# Editing a minibinder against a dioxygenase beta subunit

The target is the aromatic-ring-hydroxylating dioxygenase subunit beta from Pseudomonadota.

Target sequence: MTGGLFTEDALSRFVEDEVALLDAGRYDDWLGLFAADGHYWVPLLGARQADPHTHNSIAYEDRLLLQLRIERLKNPRAHSQHPPSQGQHVLQRSRMESVDPGSGVAVLRTPFVYVEARGERELMLTGRYRHTLVREAGALRMQQKRVDLLQPERPLPAIQLFI

Starting binder sequence: MTPEEKEVLKKAEENFPFMLELAREVIRETFPGKSEEELEEIFQELKKELEKYLEFQKKHPLRFIFF

A model of the two together, with the target as the first chain:
Amino acid sequence: MTGGLFTEDALSRFVEDEVALLDAGRYDDWLGLFAADGHYWVPLLGARQADPHTHNSIAYEDRLLLQLRIERLKNPRAHSQHPPSQGQHVLQRSRMESVDPGSGVAVLRTPFVYVEARGERELMLTGRYRHTLVREAGALRMQQKRVDLLQPERPLPAIQLFI
Amino acid sequence: MTPEEKEVLKKAEENFPFMLELAREVIRETFPGKSEEELEEIFQELKKELEKYLEFQKKHPLRFIFF
């Protein structure tokens, strides 16, 4: 039964933990939080984009693409940037948008601030997550991590890590 | 085009062949039981996605979360 996994505390803690893994640079562990068919999605039009295929996305990556991106981040030959980037997430309290214990699906919305620092430069992105969380093999997994940036159509600095 | 934009695009183009190398390695490790023909099909699909990313970054060098 999934009752313990789908409480507001457990779901909110999952969201906090997934971004904490990113802040710690624990990308393999972070990838492990995706469902087998999970996706990381940063739509170009932000919250107004309903479909990843009708418009371009800043990122739309399944596990294979994510794995490739992580391997690139880990490879010294691919690290052409000096100094390496570091990221930090700050979240407001998650709110449950929906929970369906029968289907084992929950949707959370979480406001965030993300800072990425590289040398003397920092960039700051703000927006809201939408996490679609499912039960897979007895644990919570991300069916989708959607990142709705505030003003996503503005020019952005090149971002090296995951939002 | 700004110096930052030029540098971003230069690095993207320089890294693209290396990214394709990594893609083959990652696919082989992810799908160890598949035939060479199946691995090649997976690679060609992934390559199309990477080419799409590269072309979009060429049009919008500082708009995307990328290399």
């Amino acid at each position: 039964m999934t009752g313990g996994l789908f409480t507001e505390d457990a779901l909110s803690r999952f969201v906090e933990d997934e971004v904490a893994l990113l802040d710690a640079g624990r990308y393999d562990d972070w990838l492990g939080l995706f469902a087998a068919d999970g996706h990381y999605w940063v739509p170009l039009l932000g919250a107004r984009q309903a479909d990843p295929h009708t418009h371009n996305s800043i990122a739309y990556e399944d596990r294979l693409l994510l794995q490739l991106r992580i391997e690139r981040l880990k490879n010294p030959r691919a690290h052409s940037q000096h100094p390496p980037s570091q990221g930090q997430h700050v979240l407001q309290r998650s709110r449950m948008e929906s929970v369906d214990p029968g289907s084992g699906v929950a949707v959370l919305r979480t406001p965030f601030v993300y800072v990425e620092a590289r040398g003397e430069r920092e960039l700051m992105l703000t927006g809201r997550y939408r996490h679609t969380l499912v039960r897979e093999a007895g644990a919570l997994r991300m069916q989708q991590k959607r990142v709705d940036l505030l003003q996503p159509e503005r020019p952005l600095p090149a971002i090296q890590l995951f939002i | 085009m700004t110096p930052e934009e030029k540098e971003v695009l230069k690095k993207a183009e320089e890294n693209f062949p290396f990214m394709l190398e990594l893609a083959r390695e990652v696919i082989r490790e992810t799908f160890p039981g598949k035939s060479e023909e199946e691995l090649e099909e997976i690679f060609q699909e992934l390559k199309k996605e990477l080419e799409k990313y590269l072309e979009f970054q060429k049009k919008h060098p500082l708009r995307f979360i990328f290399f």

Every structure and binding outcome here is a prediction from a modeled interface, not a measurement.

## 1. p.Phe18Tyr

The p.Phe18Tyr mutant looks like a wash in the prediction. In the binder's first helix, Phe18 rests against target Asn75, Arg77 and Ala78. Tyrosine keeps only Asn75, and binder Glu21 loses its salt bridge to target Arg77. A new backbone hydrogen bond from binder Phe67 to target Arg72 may compensate. The starting design remains the parent sequence.

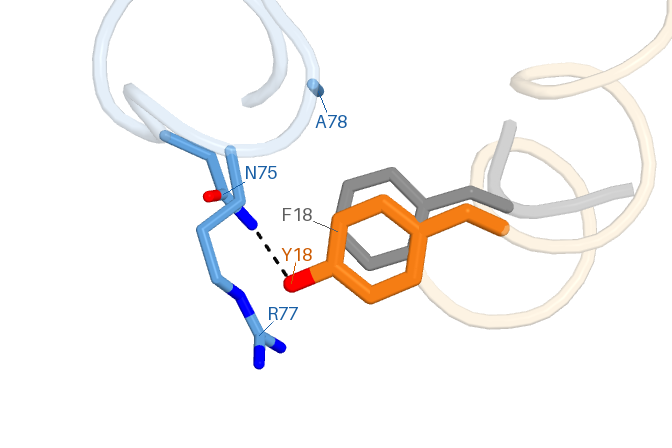
The p.Phe18Tyr site, with the old side chain gray, the new one orange, and target Asn75, Arg77 and Ala78 blue. Only one of the repeated predictions is pictured each time, with dashes for its possible hydrogen bonds; the discussion ignores those that don't recur across predictions.

## 2. p.Tyr53His + p.Arg63Asn + p.Phe66Leu

Together, p.Tyr53His + p.Arg63Asn + p.Phe66Leu have essentially no effect on predicted binding. In the binder's second helix, His53 lacks tyrosine's hydrogen bonds to target Tyr60 and Glu61. In its tail loop, Asn63 trades a hydrogen bond with target Glu153 for a backbone pairing with Ile159, while Leu66 reaches target Arg69 and Arg72. Gains may offset losses, and no edit is kept.

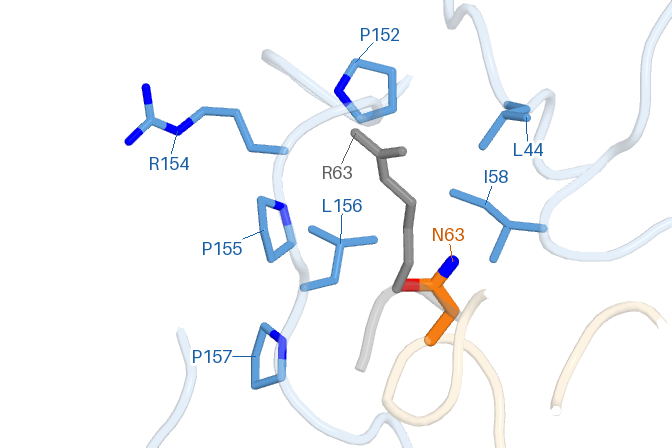
The p.Arg63Asn site with target Leu44, Ile58 and Leu156.

## 3. p.Ala23Val + p.Leu46Phe + p.Arg63Phe

Versus the parent sequence, p.Ala23Val + p.Leu46Phe + p.Arg63Phe is predicted to bind far worse. On the binder's helices, Val23 still meets target Leu68, but Phe46 loses it. Binder Phe63 lies against target Ile58 and cannot donate arginine's hydrogen bond to the Glu153 backbone. No single edit can be blamed, and all are dropped.

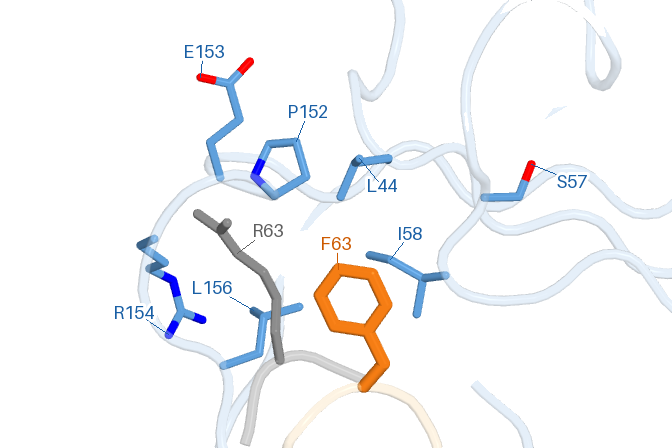
The p.Arg63Phe site with target Leu44, Ile58 and Glu153.

## 4. p.Ala23Tyr + p.Thr30Leu + p.Arg63Phe

The p.Ala23Tyr + p.Thr30Leu + p.Arg63Phe mutant looks like a step backward in the model. Binder Leu30 and Phe63 forfeit hydrogen bonds to target Gln67 and Glu153, respectively. The binder also shifts, perhaps to fit its bulky Tyr23 against target Leu68, and its Glu21 salt bridge breaks. The parent sequence stands.

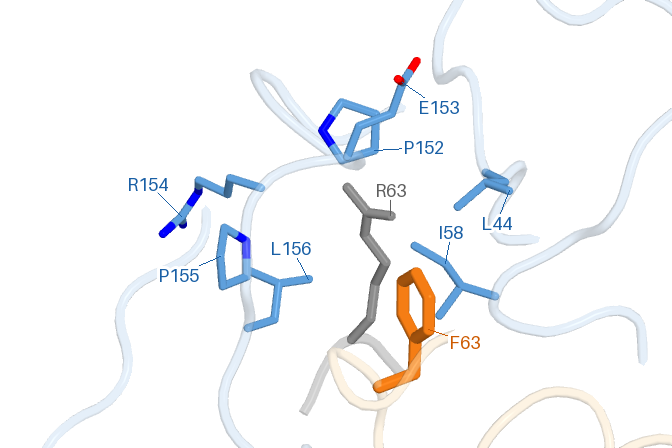
The p.Arg63Phe site beside target Leu44, Ile58 and Pro152 through Leu156.

## 5. p.Ile65Arg

The edit p.Ile65Arg leaves predicted binding about the same. In the binder's tail, Ile65 only grazes target Arg69 and Ile159. Arginine hydrogen-bonds to the backbone of target Leu156 and lies along Pro157 and Ala158, but binder Arg63 loses its own hydrogen bond. This apparently even trade is not adopted.

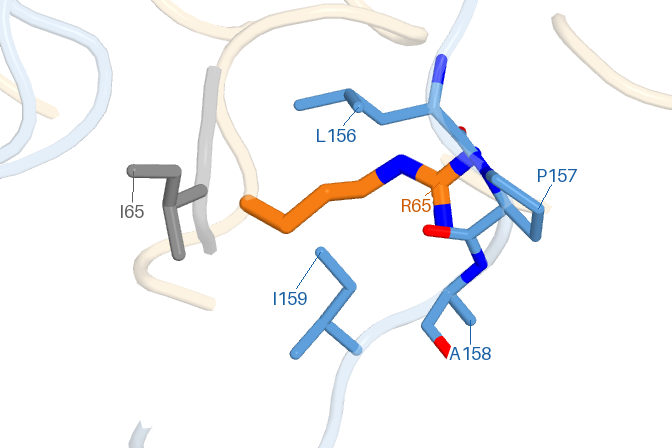
The p.Ile65Arg site with target Leu156 through Ile159, the old binder overlaid on the new pose.

## 6. p.Leu62Gly

Versus the parent sequence, p.Leu62Gly is predicted to bind better. This tail position pairs backbone to backbone with target Leu156, a bond that survives removal of the side chain. Elsewhere, binder Val8 gains target Ala158 and binder Phe67 hydrogen-bonds to target Ser80, although binder Phe64 loosens from target Ile58. Glycine's conformational freedom plausibly helps the tail settle. This mutant becomes the parent sequence.

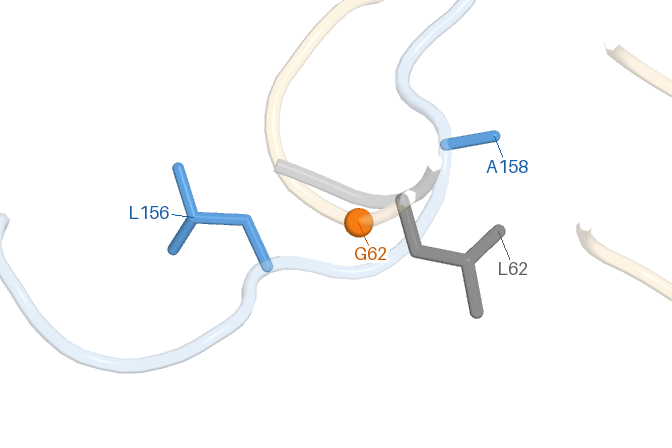
The p.Leu62Gly site with target Leu156 and Ala158.

## 7. p.Lys11Gln

As modeled, the p.Lys11Gln mutant looks like a draw. Lys11, in the binder's first helix, has no stable partner, and glutamine merely brushes target Ser80. Binder Phe67 loses its bond to that serine at little apparent cost. The edit is set aside.

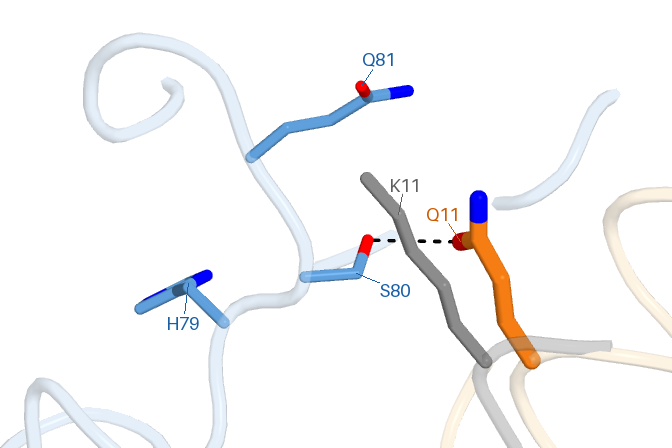
The p.Lys11Gln site with target His79, Ser80 and Gln81.

## 8. p.Ile27Val + p.Leu50Tyr + p.Ile65Tyr

The combination p.Ile27Val + p.Leu50Tyr + p.Ile65Tyr weakens predicted binding. Binder Tyr65 packs broadly and hydrogen-bonds to target Tyr40 and Leu161. However, binder Val27 and Tyr50 lose hold of target Leu64 and Leu68, respectively. Lost hydrophobic packing between the helices may outweigh the tail's gains, and the edits are discarded.

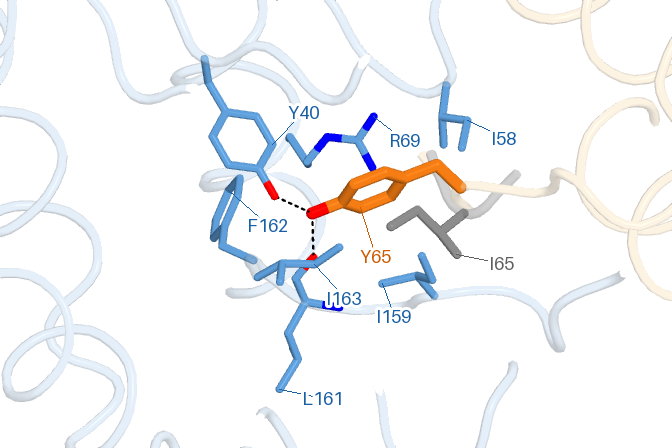
The p.Ile65Tyr site with target Tyr40, Ile58, Arg69, Ile159 and Leu161.

## 9. p.Arg63Glu + p.Ile65Tyr + p.Phe67Trp

Versus the parent sequence, p.Arg63Glu + p.Ile65Tyr + p.Phe67Trp is expected to bind worse. Binder Tyr65 again finds target Tyr40, and binder Trp67 leans on target Arg72. Glutamate, however, cannot replace arginine as a donor to the backbone of target Pro152 and Glu153, and binder Gly62 loses its backbone pairing. A loosened tail is one plausible explanation. Nothing carries forward.

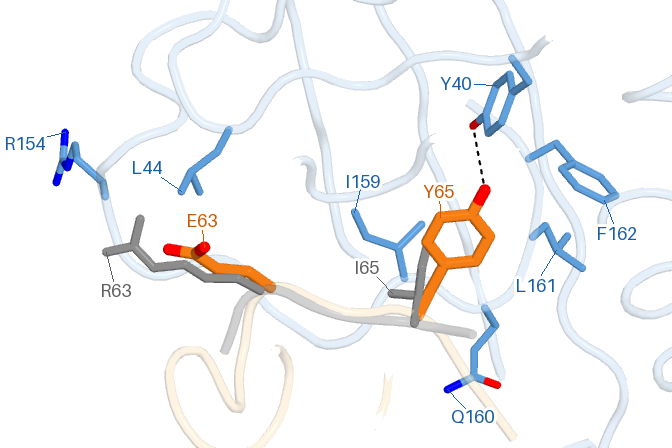
The p.Ile65Tyr + p.Arg63Glu sites with target Tyr40, Leu44, Arg154 and Ile159.

## 10. p.Phe18Trp + p.Glu49Lys + p.Phe66Pro

The p.Phe18Trp + p.Glu49Lys + p.Phe66Pro mutant looks like an improvement in the prediction. The larger ring of binder Trp18 adds target Arg72 to Asn75 and Arg77. In the second helix, binder Lys49 reverses a charge and forms a salt bridge with target Asp62. Binder Pro66 accepts a backbone hydrogen bond from target Arg69 and may stiffen the tail, whose Phe67 now nestles against target Leu65, Leu68 and Arg69. The contributions cannot be separated, and all three edits enter the parent sequence.

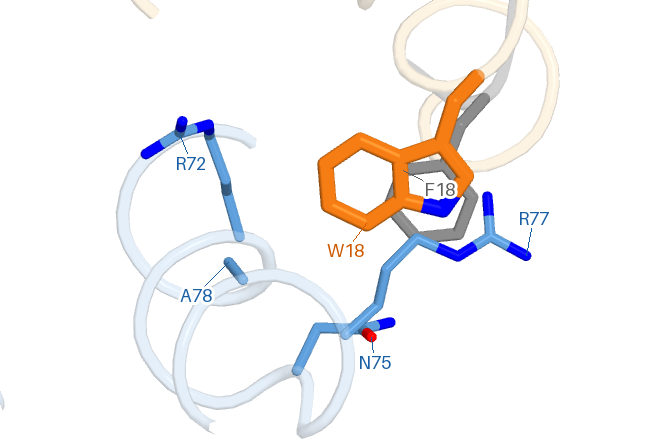
The p.Phe18Trp site with target Arg72, Asn75, Arg77 and Ala78.

## 11. p.Lys11Glu + p.Thr30Val + p.Phe31Tyr

The set p.Lys11Glu + p.Thr30Val + p.Phe31Tyr has no clear effect on computed binding. Binder Glu11 hydrogen-bonds to the backbone of target Ser80, and binder Val30 fits against target Leu64 and Gln67. Just past the first helix, binder Tyr31 retains target Leu64. The contacts do not explain the lack of gain, and the parent sequence stays.

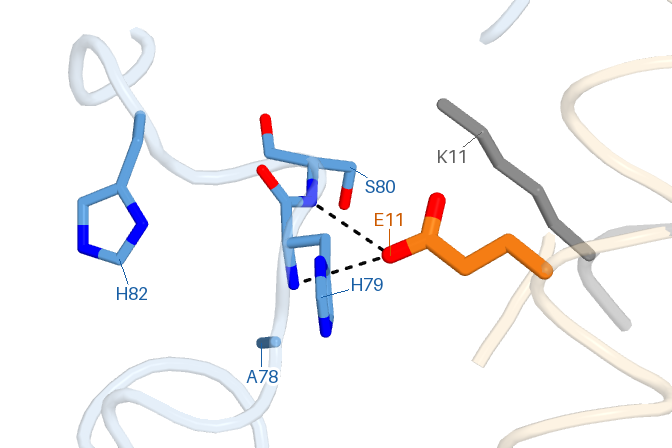
The p.Lys11Glu site with target Ala78, His79, Ser80 and His82.

## 12. p.Glu4Lys + p.Lys11Glu + p.Phe64Ser

Versus the parent sequence, p.Glu4Lys + p.Lys11Glu + p.Phe64Ser binds better in the model. In the binder's first helix, Glu11 hydrogen-bonds to target His82, and Val8 regains target Ala158. Yet binder Lys4 replaces a salt bridge to target Arg121 with a close like charge, and binder Ser64, like the phenylalanine it replaces, only skims the target. The contacts explain the result only partly. All three edits carry forward.

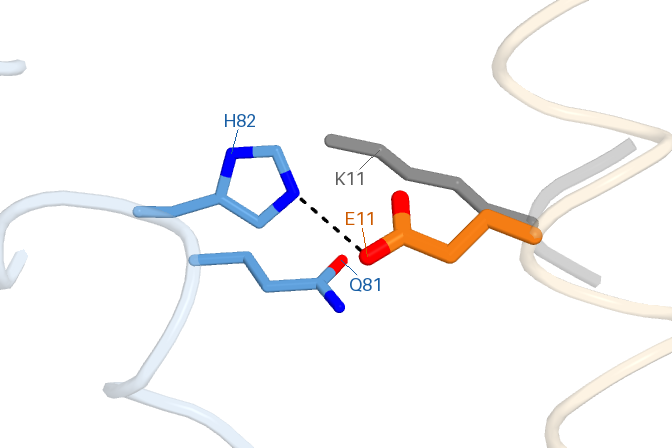
The p.Lys11Glu site with target Gln81 and His82.

## 13. p.Asn15Ser + p.Ile65Tyr + p.Phe67Tyr

The p.Asn15Ser + p.Ile65Tyr + p.Phe67Tyr mutant looks like a setback for predicted binding. Binder position 15, in the first helix, stays peripheral. Binder Tyr65 hydrogen-bonds to target Tyr40 and Leu161 but leaves Leu156, while binder Tyr67 bonds to target Glu61 but leaves Leu65. The new bonds may not repay the cost of stripping water from two hydroxyls. The edits are dropped.

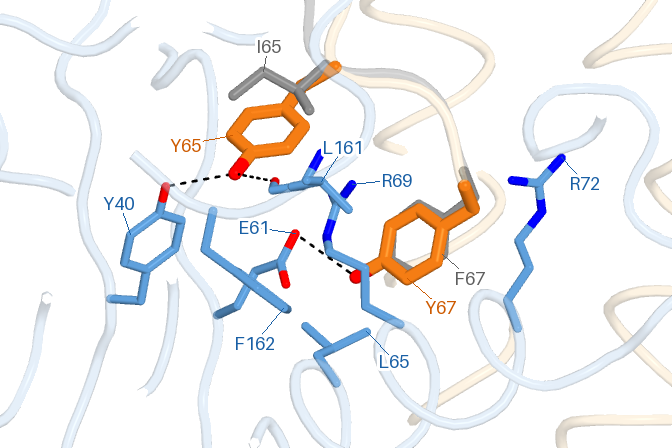
The p.Ile65Tyr + p.Phe67Tyr sites with target Tyr40, Glu61, Leu65, Arg69 and Leu161.

## 14. p.Glu11Tyr + p.Leu46Ala + p.Leu50Ala

Together, p.Glu11Tyr + p.Leu46Ala + p.Leu50Ala greatly weaken predicted binding. The binder cannot be placed reliably, so its new contacts are unknown. Previously, its Glu11 bonded to target His82, and its two leucines covered target Leu64, Leu65 and Leu68. Alanines are probably too small for that patch, and may also destabilize the binder. The parent sequence is retained.

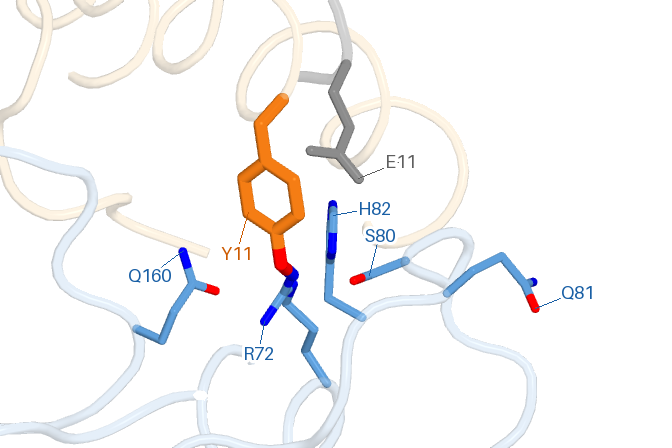
The p.Glu11Tyr site with target Arg72, Ser80, Gln81 and His82.

## 15. p.Met19Asn + p.Val26Leu + p.Phe67Leu

Versus the parent sequence, p.Met19Asn + p.Val26Leu + p.Phe67Leu is predicted to bind far worse. Again, no trustworthy arrangement emerges. Binder Met19 and Val26 in the first helix, and Phe67 in the tail, all touched target Leu68. Adding polarity and changing shapes around that leucine may disrupt the hydrophobic center. None of the edits is kept.

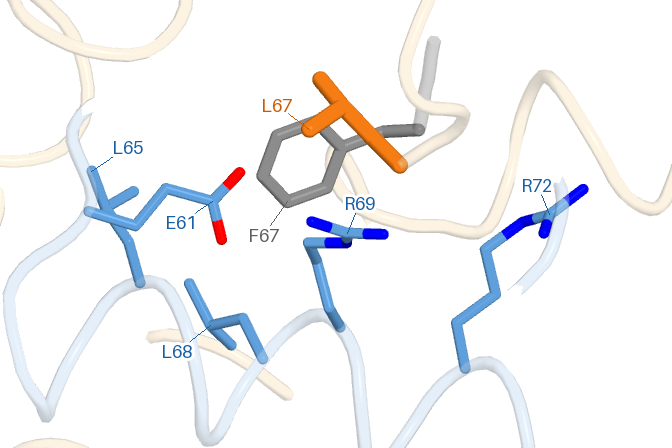
The p.Phe67Leu site with target Leu65, Leu68, Arg69 and Arg72.

## 16. p.Arg63Met

The p.Arg63Met mutant looks like a step backward in the prediction. Binder Arg63 hydrogen-bonds to the backbone of target Leu44 and Pro152, whereas methionine simply rests on target Ile58. Binder Phe67 also slips off target Leu65 and Leu68. Because this edit stands alone, it suggests that polar bonding here positions the whole tail. Arginine stays.

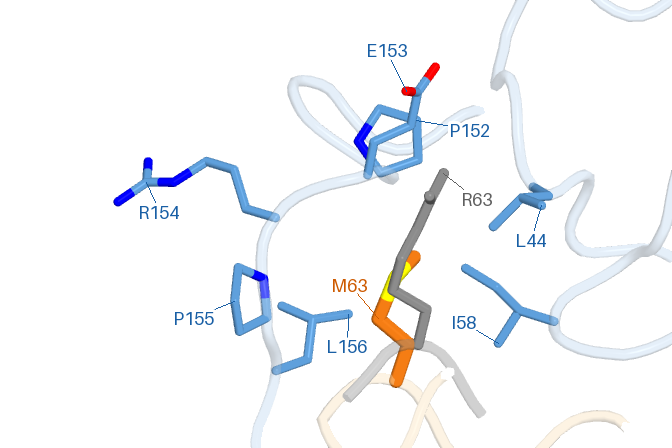
The p.Arg63Met site with target Leu44, Ile58 and Pro152.

## The resulting design

The best design is mutant 12, predicted to bind far better than the start. It carries p.Glu4Lys + p.Lys11Glu + p.Phe18Trp + p.Glu49Lys + p.Leu62Gly + p.Phe64Ser + p.Phe66Pro.

Final binder sequence: MTPKEKEVLKEAEENFPWMLELAREVIRETFPGKSEEELEEIFQELKKKLEKYLEFQKKHPGRSIPF

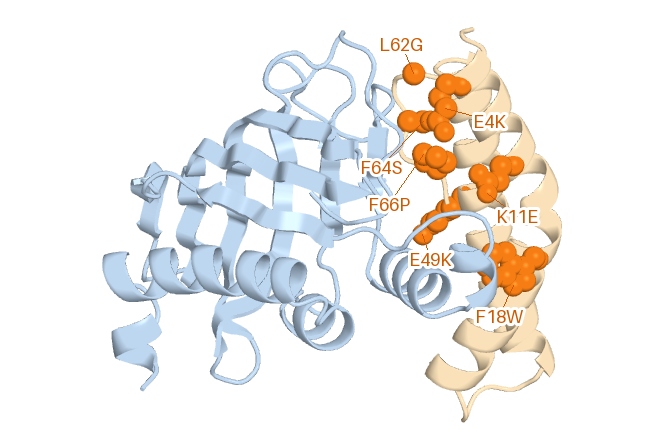
The final complex, with the target pale blue, the binder pale orange, and side chains that differ from the start as orange spheres.

The predictions favor close hydrophobic cover for target Leu64, Leu65 and Leu68, supplied by binder Met19, Leu22, Ala23, Val26, Ile27, Phe31, Leu46, Leu50 and Phe67. Around this center, binder Tyr53 hydrogen-bonds to target Glu61. The favored binder also has a large aromatic at 18 facing target Arg72, a cation at 49 facing Asp62, and a glutamate at 11 facing His82, although each gain came alongside other edits.

In the binder's tail, the predictions favor glycine at 62 and hydrogen-bonding arginine at 63, both supported by single edits, followed by Ile65 and Pro66. They disfavor nonpolar or acidic residues at 63, tyrosine at 65, and smaller or more polar residues over the target's leucines. Of these warnings, only methionine at 63 is isolated. Extra contacts alone do not ensure better predicted binding, especially when existing packing or hydrogen bonds are lost.